User: The target is a bacterial DUF2493 domain-containing protein: MFKVVVAGGRDFNDYELLKETLNHLLQKKLPDVEIVSGAARGADSLGERYAQELDLSLHRKPAYWEKLGKSDGYRRNAEMAKYADAAVCFWDGKSKGTKHMIDLAEKEGLQIKVIKY

The starting antibody Fv is: VH: DVQLQESGPSLVKPSQTLSLTCSVTGDSKNMDSWSWIRKFPGNRLEYMGYVSNSGNTYYNPSLKSRISITRDTSKNQYYLDLNSVTTEDTATYYCANLGKGYWGQGTLVTVSA VL: DIVLTQSPATLSVTPGNSVSLSCRASQSVAKLLHWYQQKSHESPRLLIKYASRRASGIPSRFSGSGSGTDFTLSINSVETEDFGMYFCQQKYLNPYTFGGGTKLEIK

The two are predicted to dock like this:
């Protein structure tokens, strides 16, 4: 099972771009793919839709902002990077949360693709 | 198990709006996308579009100016509106969750003067 | 749009014999090609997912193969309940598209 983090900006709303990107990048692995989601709005949610539309395995790792504050999103990203084999990130070039996910994926040696939007 | 059921008129006049309802019963908890597909006389199938539980839509460009797909998740119902119909819109209409492969039984809609 | 071309349009077979149905895509759809059966007055029934994986409850006489642009549905030892229409469908790009169908009928 090839495990892929789908992450990115909370304002990312282009599902068709996400679908085309994932189909292309994962074409040799599909359907033996598990989508790893931080359960946030935007790119995370679209990755979850992709998994449900294709009936793929889905691993959700939400952050607990109310209990643990903003830093729990960063902890959650680190857990996802250690769990997954790859990451696809949709980044506006500015989001610090998305940059953090990209940096963690690089640090953990994941196969990584960043799509600027 | 999940069941989908289409309902609506079986006869619609040209230039009117075709309106159909898809009612979903059973455990639909891992289903996020609700599609409409139609089958023309002669067995040609056309994907019309979808709506997600969050309200995001996709419409086939061939229908974009005429189609609206909406939902009421509290009723577990999904709606198709197709405006300005002609006799070429005569077809059997299905709602479906294509991820799990569940389809309704279909409803024949005839467009005739 | 991705065009799916099914052949033959009609296939006549004696029960007990085996058949193969073809679906050809106008561009690669990887393995995101699915097969449906539709009998008269019934809704489509999902047979094969991802080119080769039988859906739940589908008899082992149904099998699928292919990737990219060329796909085959095989029915080993056709039974009388197998007669009807067979469609391929791609879920690689929107709009999703269906093949024109193959009618499997008794010879």
């Amino acid at each position: 099972m090839f495990k892929v983090v789908v992450a990115g900006g909370r304002d990312f709303n282009d599902y068709e771009l996400l679908k085309e990107t994932l189909n292309h990048l994962l074409q040799k692995k599909l359907p033996d793919v598990e989508i790893v989601s931080g359960a946030a709005r935007g790119a995370d949610s679209l990755g979850e839709r992709y998994a449900q539309e294709l009936d793929l395995s889905l691993h959700r790792k939400p952050a607990y902002w109310e209990k643990l504050g903003k830093s729990d999103g960063y902890r959650r990203n680190a857990e996802m990077a250690k769990y997954a084999d790859a990451a696809v990130c949709f980044w506006d070039g500015k989001s610090k949360g998305t940059k953090h996910m990209i940096d963690l994926a690089e640090k953990e040696g994941l196969q990584i693709k960043v799509i600027k939007y | 198990d999940v069941q989908l059921q289409e309902s609506g008129p079986s006869l619609v006049k040209p230039s009117q709006t075709l309106s159909l309802t898809c009612s979903v019963t059973g455990d639909s908890k891992n289903m996020d996308s609700w599609s409409w597909i139609r089958k023309f006389p002669g067995n040609r199938l056309e994907y019309m579009g979808y709506v997600s539980n969050s309200g995001n839509t996709y419409y086939n460009p061939s229908l974009k100016s005429r189609i609206s797909i909406t939902r009421d998740t509290s009723k577990n119902q999904y709606y198709l509106d197709l405006n300005s119909v002609t006799t070429e819109d005569t077809a059997t209409y299905y709602c479906a969750n294509l991820g799990k492969g569940y389809w309704g039984q279909g409803t024949l809609v005839t467009v005739s003067a | 749009d991705i065009v799916l071309t099914q052949s033959p349009a009609t296939l006549s077979v004696t029960p007990g014999n085996s058949v193969s149905l073809s679906c050809r895509a106008s561009q690669s759809v990887a393995k995101l090609l699915h097969w449906y059966q539709q009998k008269s007055h019934e809704s489509p029934r999902l047979l094969i997912k991802y080119a080769s994986r039988r859906a739940s409850g589908i008899p082992s006489r149904f099998s699928g193969s292919g990737s990219g642009t060329d796909f085959t549905l095989s029915i080993n030892s056709v039974e009388t309940e197998d007669f009807g229409m067979y469609f391929c469908q791609q879920k690689y790009l929107n709009p999703y598209t269906f093949g024109g169908g193959t009618k499997l009928e008794i010879k």

How does it sit?

Model: All structures here are computed, and every verdict on binding comes from scoring those models, not from measurement. Numbering is sequential along each chain.

The Fv covers a helical face and adjoining loops. The heavy chain meets target E16, R49, E53 and D55. Light CDR-L3 lies along target E16, K19, E20 and N23, while CDR-L1 and CDR-L2 reach target Q27 and L30 to D32.

User: What does light R53->Y do?

Model: It is predicted to be tolerated, ranking about level with the start. Tyrosine keeps this CDR-L2 position against target P31 but loses the salt bridge to target D32, suggesting that charge pair is dispensable. Arginine stays.

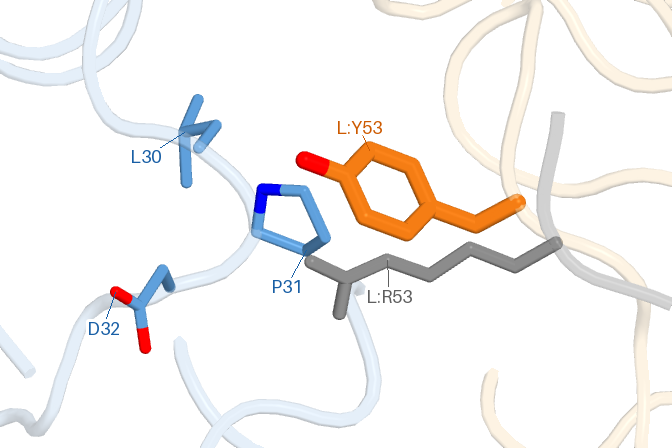
Light R53->Y beside target L30, P31 and D32, with the old side chain gray, the new one orange and target residues blue. Dashes in these pictures mark polar contacts in a single prediction; the text counts only contacts that most of the models share.

User: And light Y92->G?

Model: The mutant scores far below the start. In CDR-L3, Y92 rests on target N23 and hydrogen-bonds to it through its backbone. With glycine there is no reliable docked model; losing the ring and loosening the loop could both contribute.

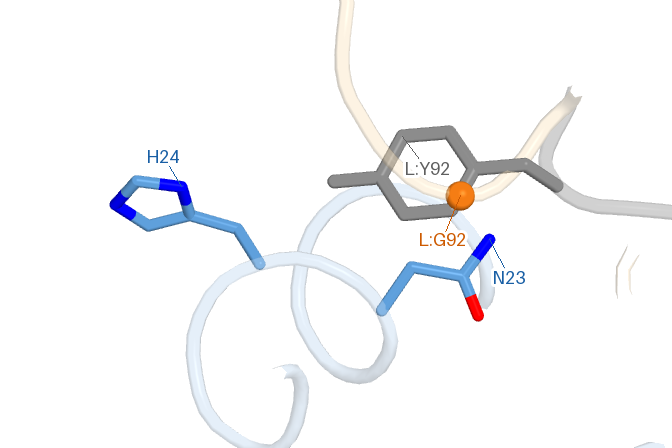
Light Y92->G near target N23 and H24.

User: How about light N94->R?

Model: Predicted affinity decreases sharply. N94, also in CDR-L3, touches and hydrogen-bonds to target E16. Arginine might seem a natural partner for glutamate, but the complex cannot be placed with confidence. It may be too long, or be repelled by nearby target K19.

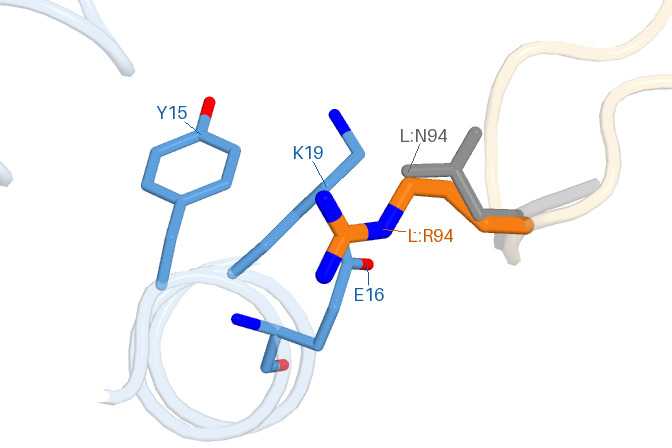
Light N94->R, laid onto the earlier design's pose, with target Y15, E16 and K19.

User: What about light Y92->S?

Model: It also ranks far worse than the start, with an uncertain pose. Serine is less flexible than glycine and could offer the same backbone hydrogen bond, so the missing ring against target N23 is the likelier explanation for both results.

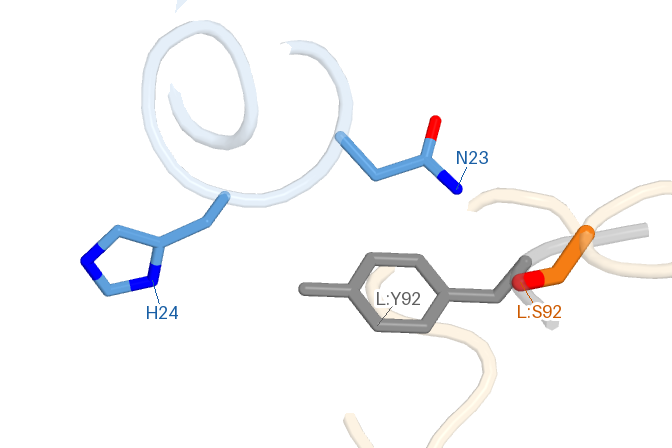
Light Y92->S near target N23 and H24.

User: What happens with heavy N56->D?

Model: Predicted affinity increases greatly, and this mutant becomes the working design. The CDR-H2 asparagine merely rests against target R49, whereas aspartate forms a salt bridge with it, and heavy S52 now touches R49 too. Adding a complementary charge without adding bulk probably explains the gain.

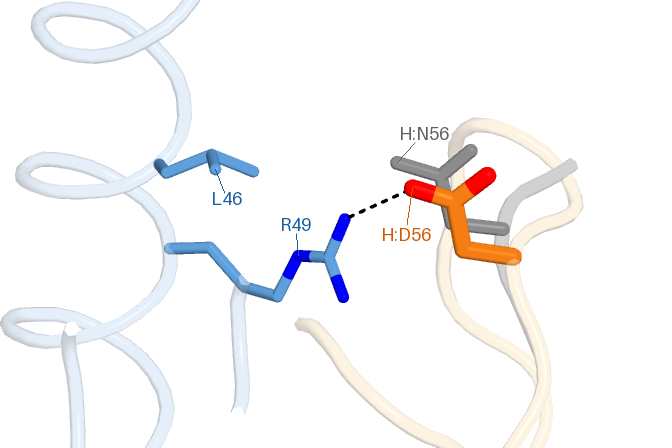
Heavy N56->D with target L46 and R49.

User: And heavy S52->T, in the same loop?

Model: It underperforms the working design in silico. Threonine still contacts target R49, but heavy Y50 loses its hydrogen bond to target E16, and heavy S33 its packing on target E53. The extra methyl may nudge the heavy chain aside, despite new contacts from light K91.

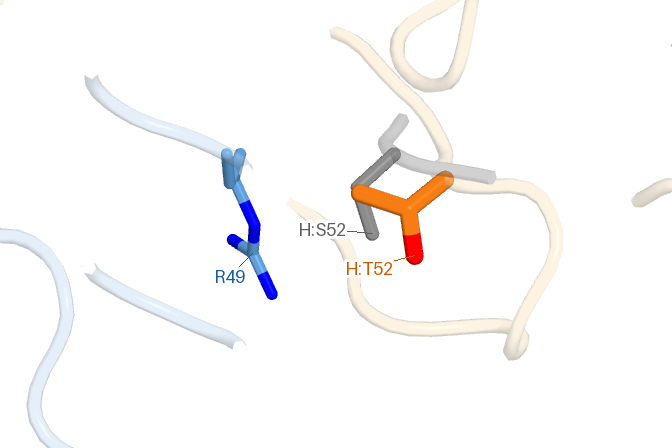
Heavy S52->T beside target R49.

User: What does heavy D32->Y do?

Model: This replacement is predicted to be damaging. The CDR-H1 aspartate lies against target R49 and Q52; tyrosine keeps only Q52. Heavy S33 also loses target E53, which heavy Y50 picks up. A bulky neutral ring seems less suited to the arginine's surroundings than a small acid.

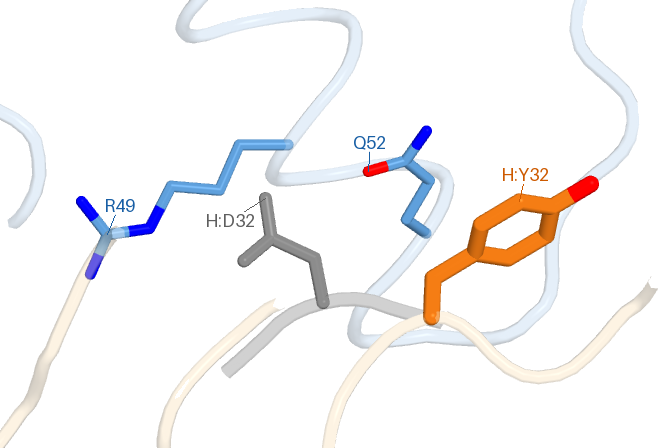
Heavy D32->Y with target R49 and Q52.

User: How does light N94->S fare?

Model: It scores above the working design and takes its place, retaining heavy D56. Serine preserves the hydrogen bond to target E16 and adds one to target K19. Elsewhere, heavy Y50 gains contact with target Y15, and heavy S54 hydrogen-bonds to target R49. Considering the arginine result too, a small polar side chain appears to fit best here.

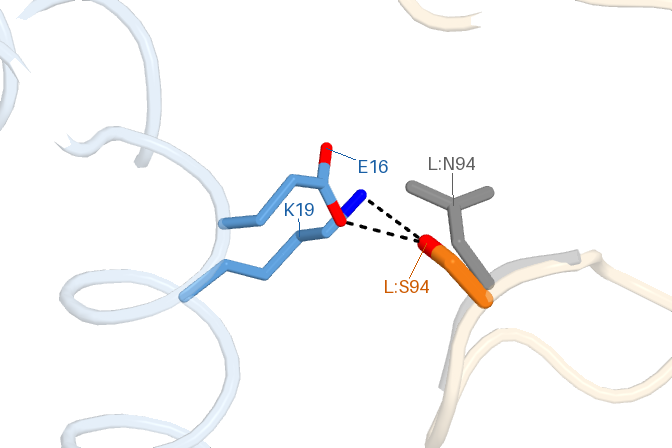
Light N94->S with target E16 and K19.

User: What about heavy S33->F?

Model: The mutant ranks worse than the new working design. This CDR-H1 serine hydrogen-bonds to target E53; phenylalanine leans on target Q52 and E53 but cannot make that bond. Neighboring heavy D32 also loses packing on target R49 and Q52. New hydrogen bonds from heavy Y50 apparently do not compensate.

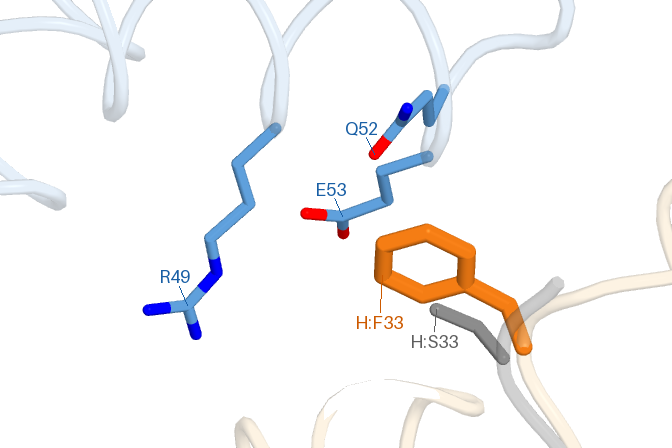
Heavy S33->F with target R49, Q52 and E53, the old binder laid onto the new pose.

User: And light K31->V?

Model: Predicted affinity is essentially unchanged. The CDR-L1 lysine has no consistent target contact, and valine only grazes target Q27 and L30. The position looks peripheral, and the working design keeps lysine.

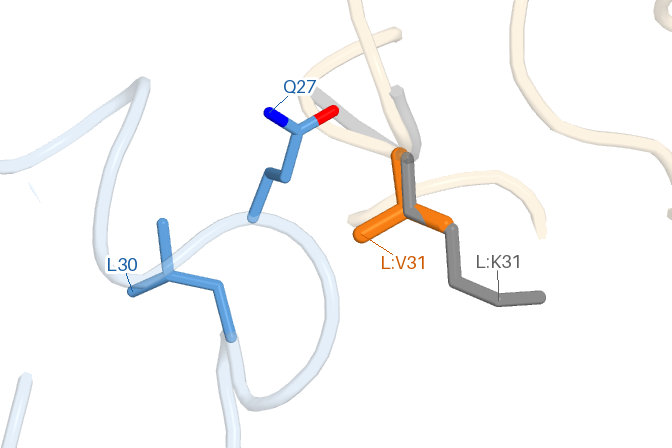
Light K31->V near target Q27 and L30.

User: What does heavy G99->A do?

Model: It scores below the working design. The CDR-H3 glycine just brushes target Q52, E53 and D55. Alanine presses on E53, while heavy D32 and S52 lose packing on target R49. Even a methyl may be enough to shift this close approach.

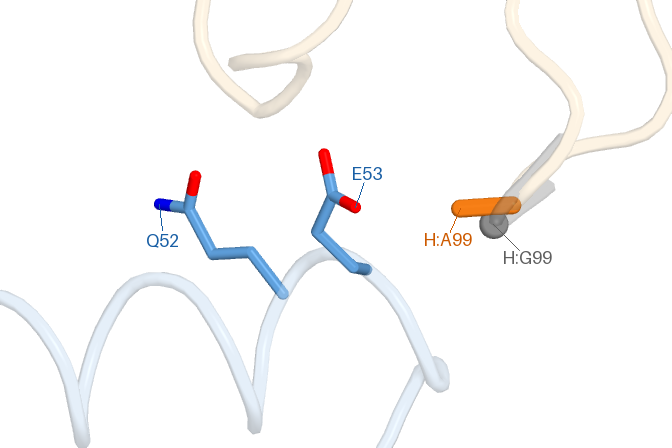
Heavy G99->A with target Q52 and E53.

User: How about its neighbor, heavy L98->Q?

Model: That is predicted to be highly damaging. Both side chains make only glancing contact with target E53, so direct contacts do not explain it. Heavy S54 loses its hydrogen bond to target R49, and heavy Y58 its contact with target E16. Leucine may support the antibody's own packing in a way polar glutamine cannot.

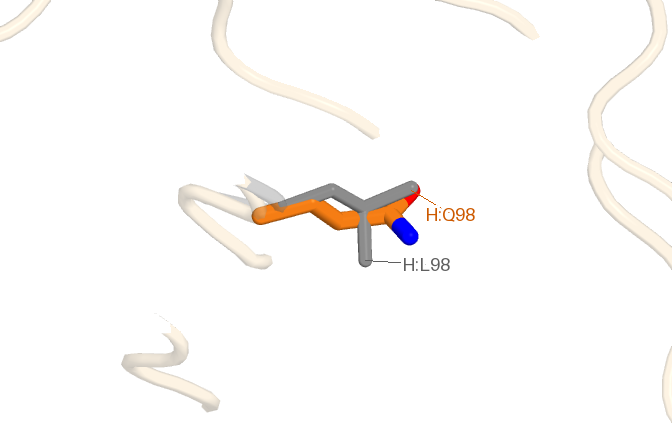
Heavy L98->Q, with no target residue close enough to be drawn.

User: And heavy Y58->N?

Model: Predicted affinity decreases. The CDR-H2 ring lies against target E16, and asparagine hydrogen-bonds to it instead. However, heavy Y50 loses target Y15 and E16, turning to E53, and heavy S54 loses its bond to target R49. The ring may help hold this loop in position.

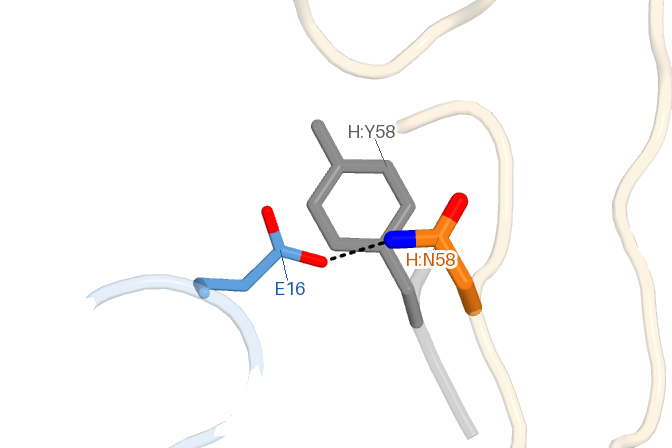
Heavy Y58->N beside target E16.

User: What happens with heavy D32->K?

Model: It underperforms the working design by a wide margin in silico. Here the aspartate forms a salt bridge with target R49 and touches target Q52. Lysine retains only Q52, and heavy S52 and S54 lose R49 as well. Repulsion between the positive charges is a plausible cause.

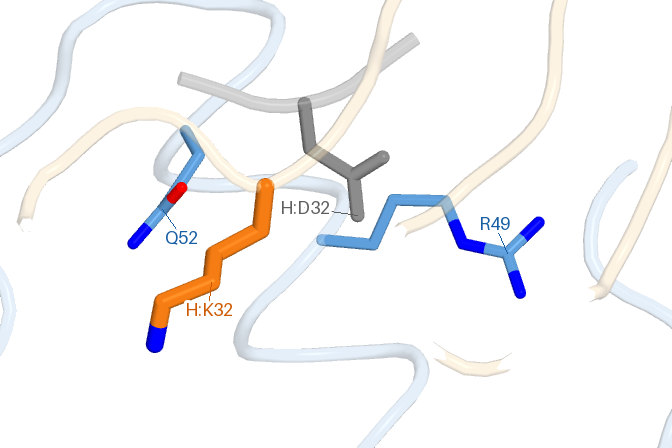
Heavy D32->K with target R49 and Q52.

User: And heavy D32->Y, now with light S94 present?

Model: It ranks far worse than the working design. Tyrosine again touches only target Q52, this time giving up a salt bridge to target R49, which may explain the steeper drop. Heavy Y50 gains a hydrogen bond to R49, but that seems a poor substitute for the charge.

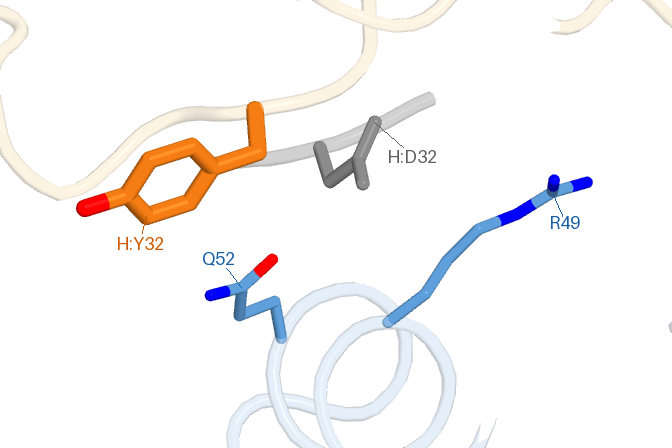
Heavy D32->Y with target R49 and Q52.

User: Which design comes out best overall?

Model: The one carrying heavy N56->D and light N94->S. It scores far above the start, with a confidently predicted interface. Its sequence is: VH: DVQLQESGPSLVKPSQTLSLTCSVTGDSKNMDSWSWIRKFPGNRLEYMGYVSNSGDTYYNPSLKSRISITRDTSKNQYYLDLNSVTTEDTATYYCANLGKGYWGQGTLVTVSA VL: DIVLTQSPATLSVTPGNSVSLSCRASQSVAKLLHWYQQKSHESPRLLIKYASRRASGIPSRFSGSGSGTDFTLSINSVETEDFGMYFCQQKYLSPYTFGGGTKLEIK

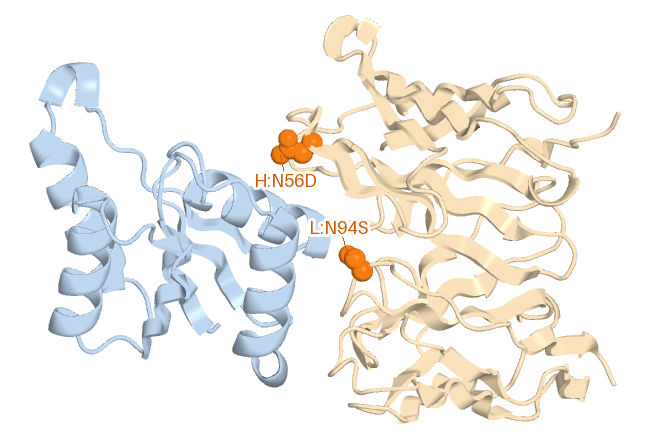
The final complex, with the target pale blue, the binder pale orange and side chains that differ from the start as orange spheres.

User: What does this target want from a binder?

Model: The predictions favor small acids around target R49, at heavy 32 and 56, supported by serines at heavy 52 and 54. They favor small hydrogen-bonding side chains at heavy 33, facing target E53, and light 94, facing target E16 and K19. Tyrosine is preferred at light 92, against target N23, and heavy 58, against target E16, as are leucine and glycine at heavy 98 and 99.

Heavy K100 and light K49 pair with target D55, though neither is varied here. Light 31 and 53 each tolerate the replacement tried. The models argue against positive charge at heavy 32 or light 94, extra bulk at heavy 32, 33, 52 or 99, glutamine at heavy 98, and trading either of those tyrosines for something small.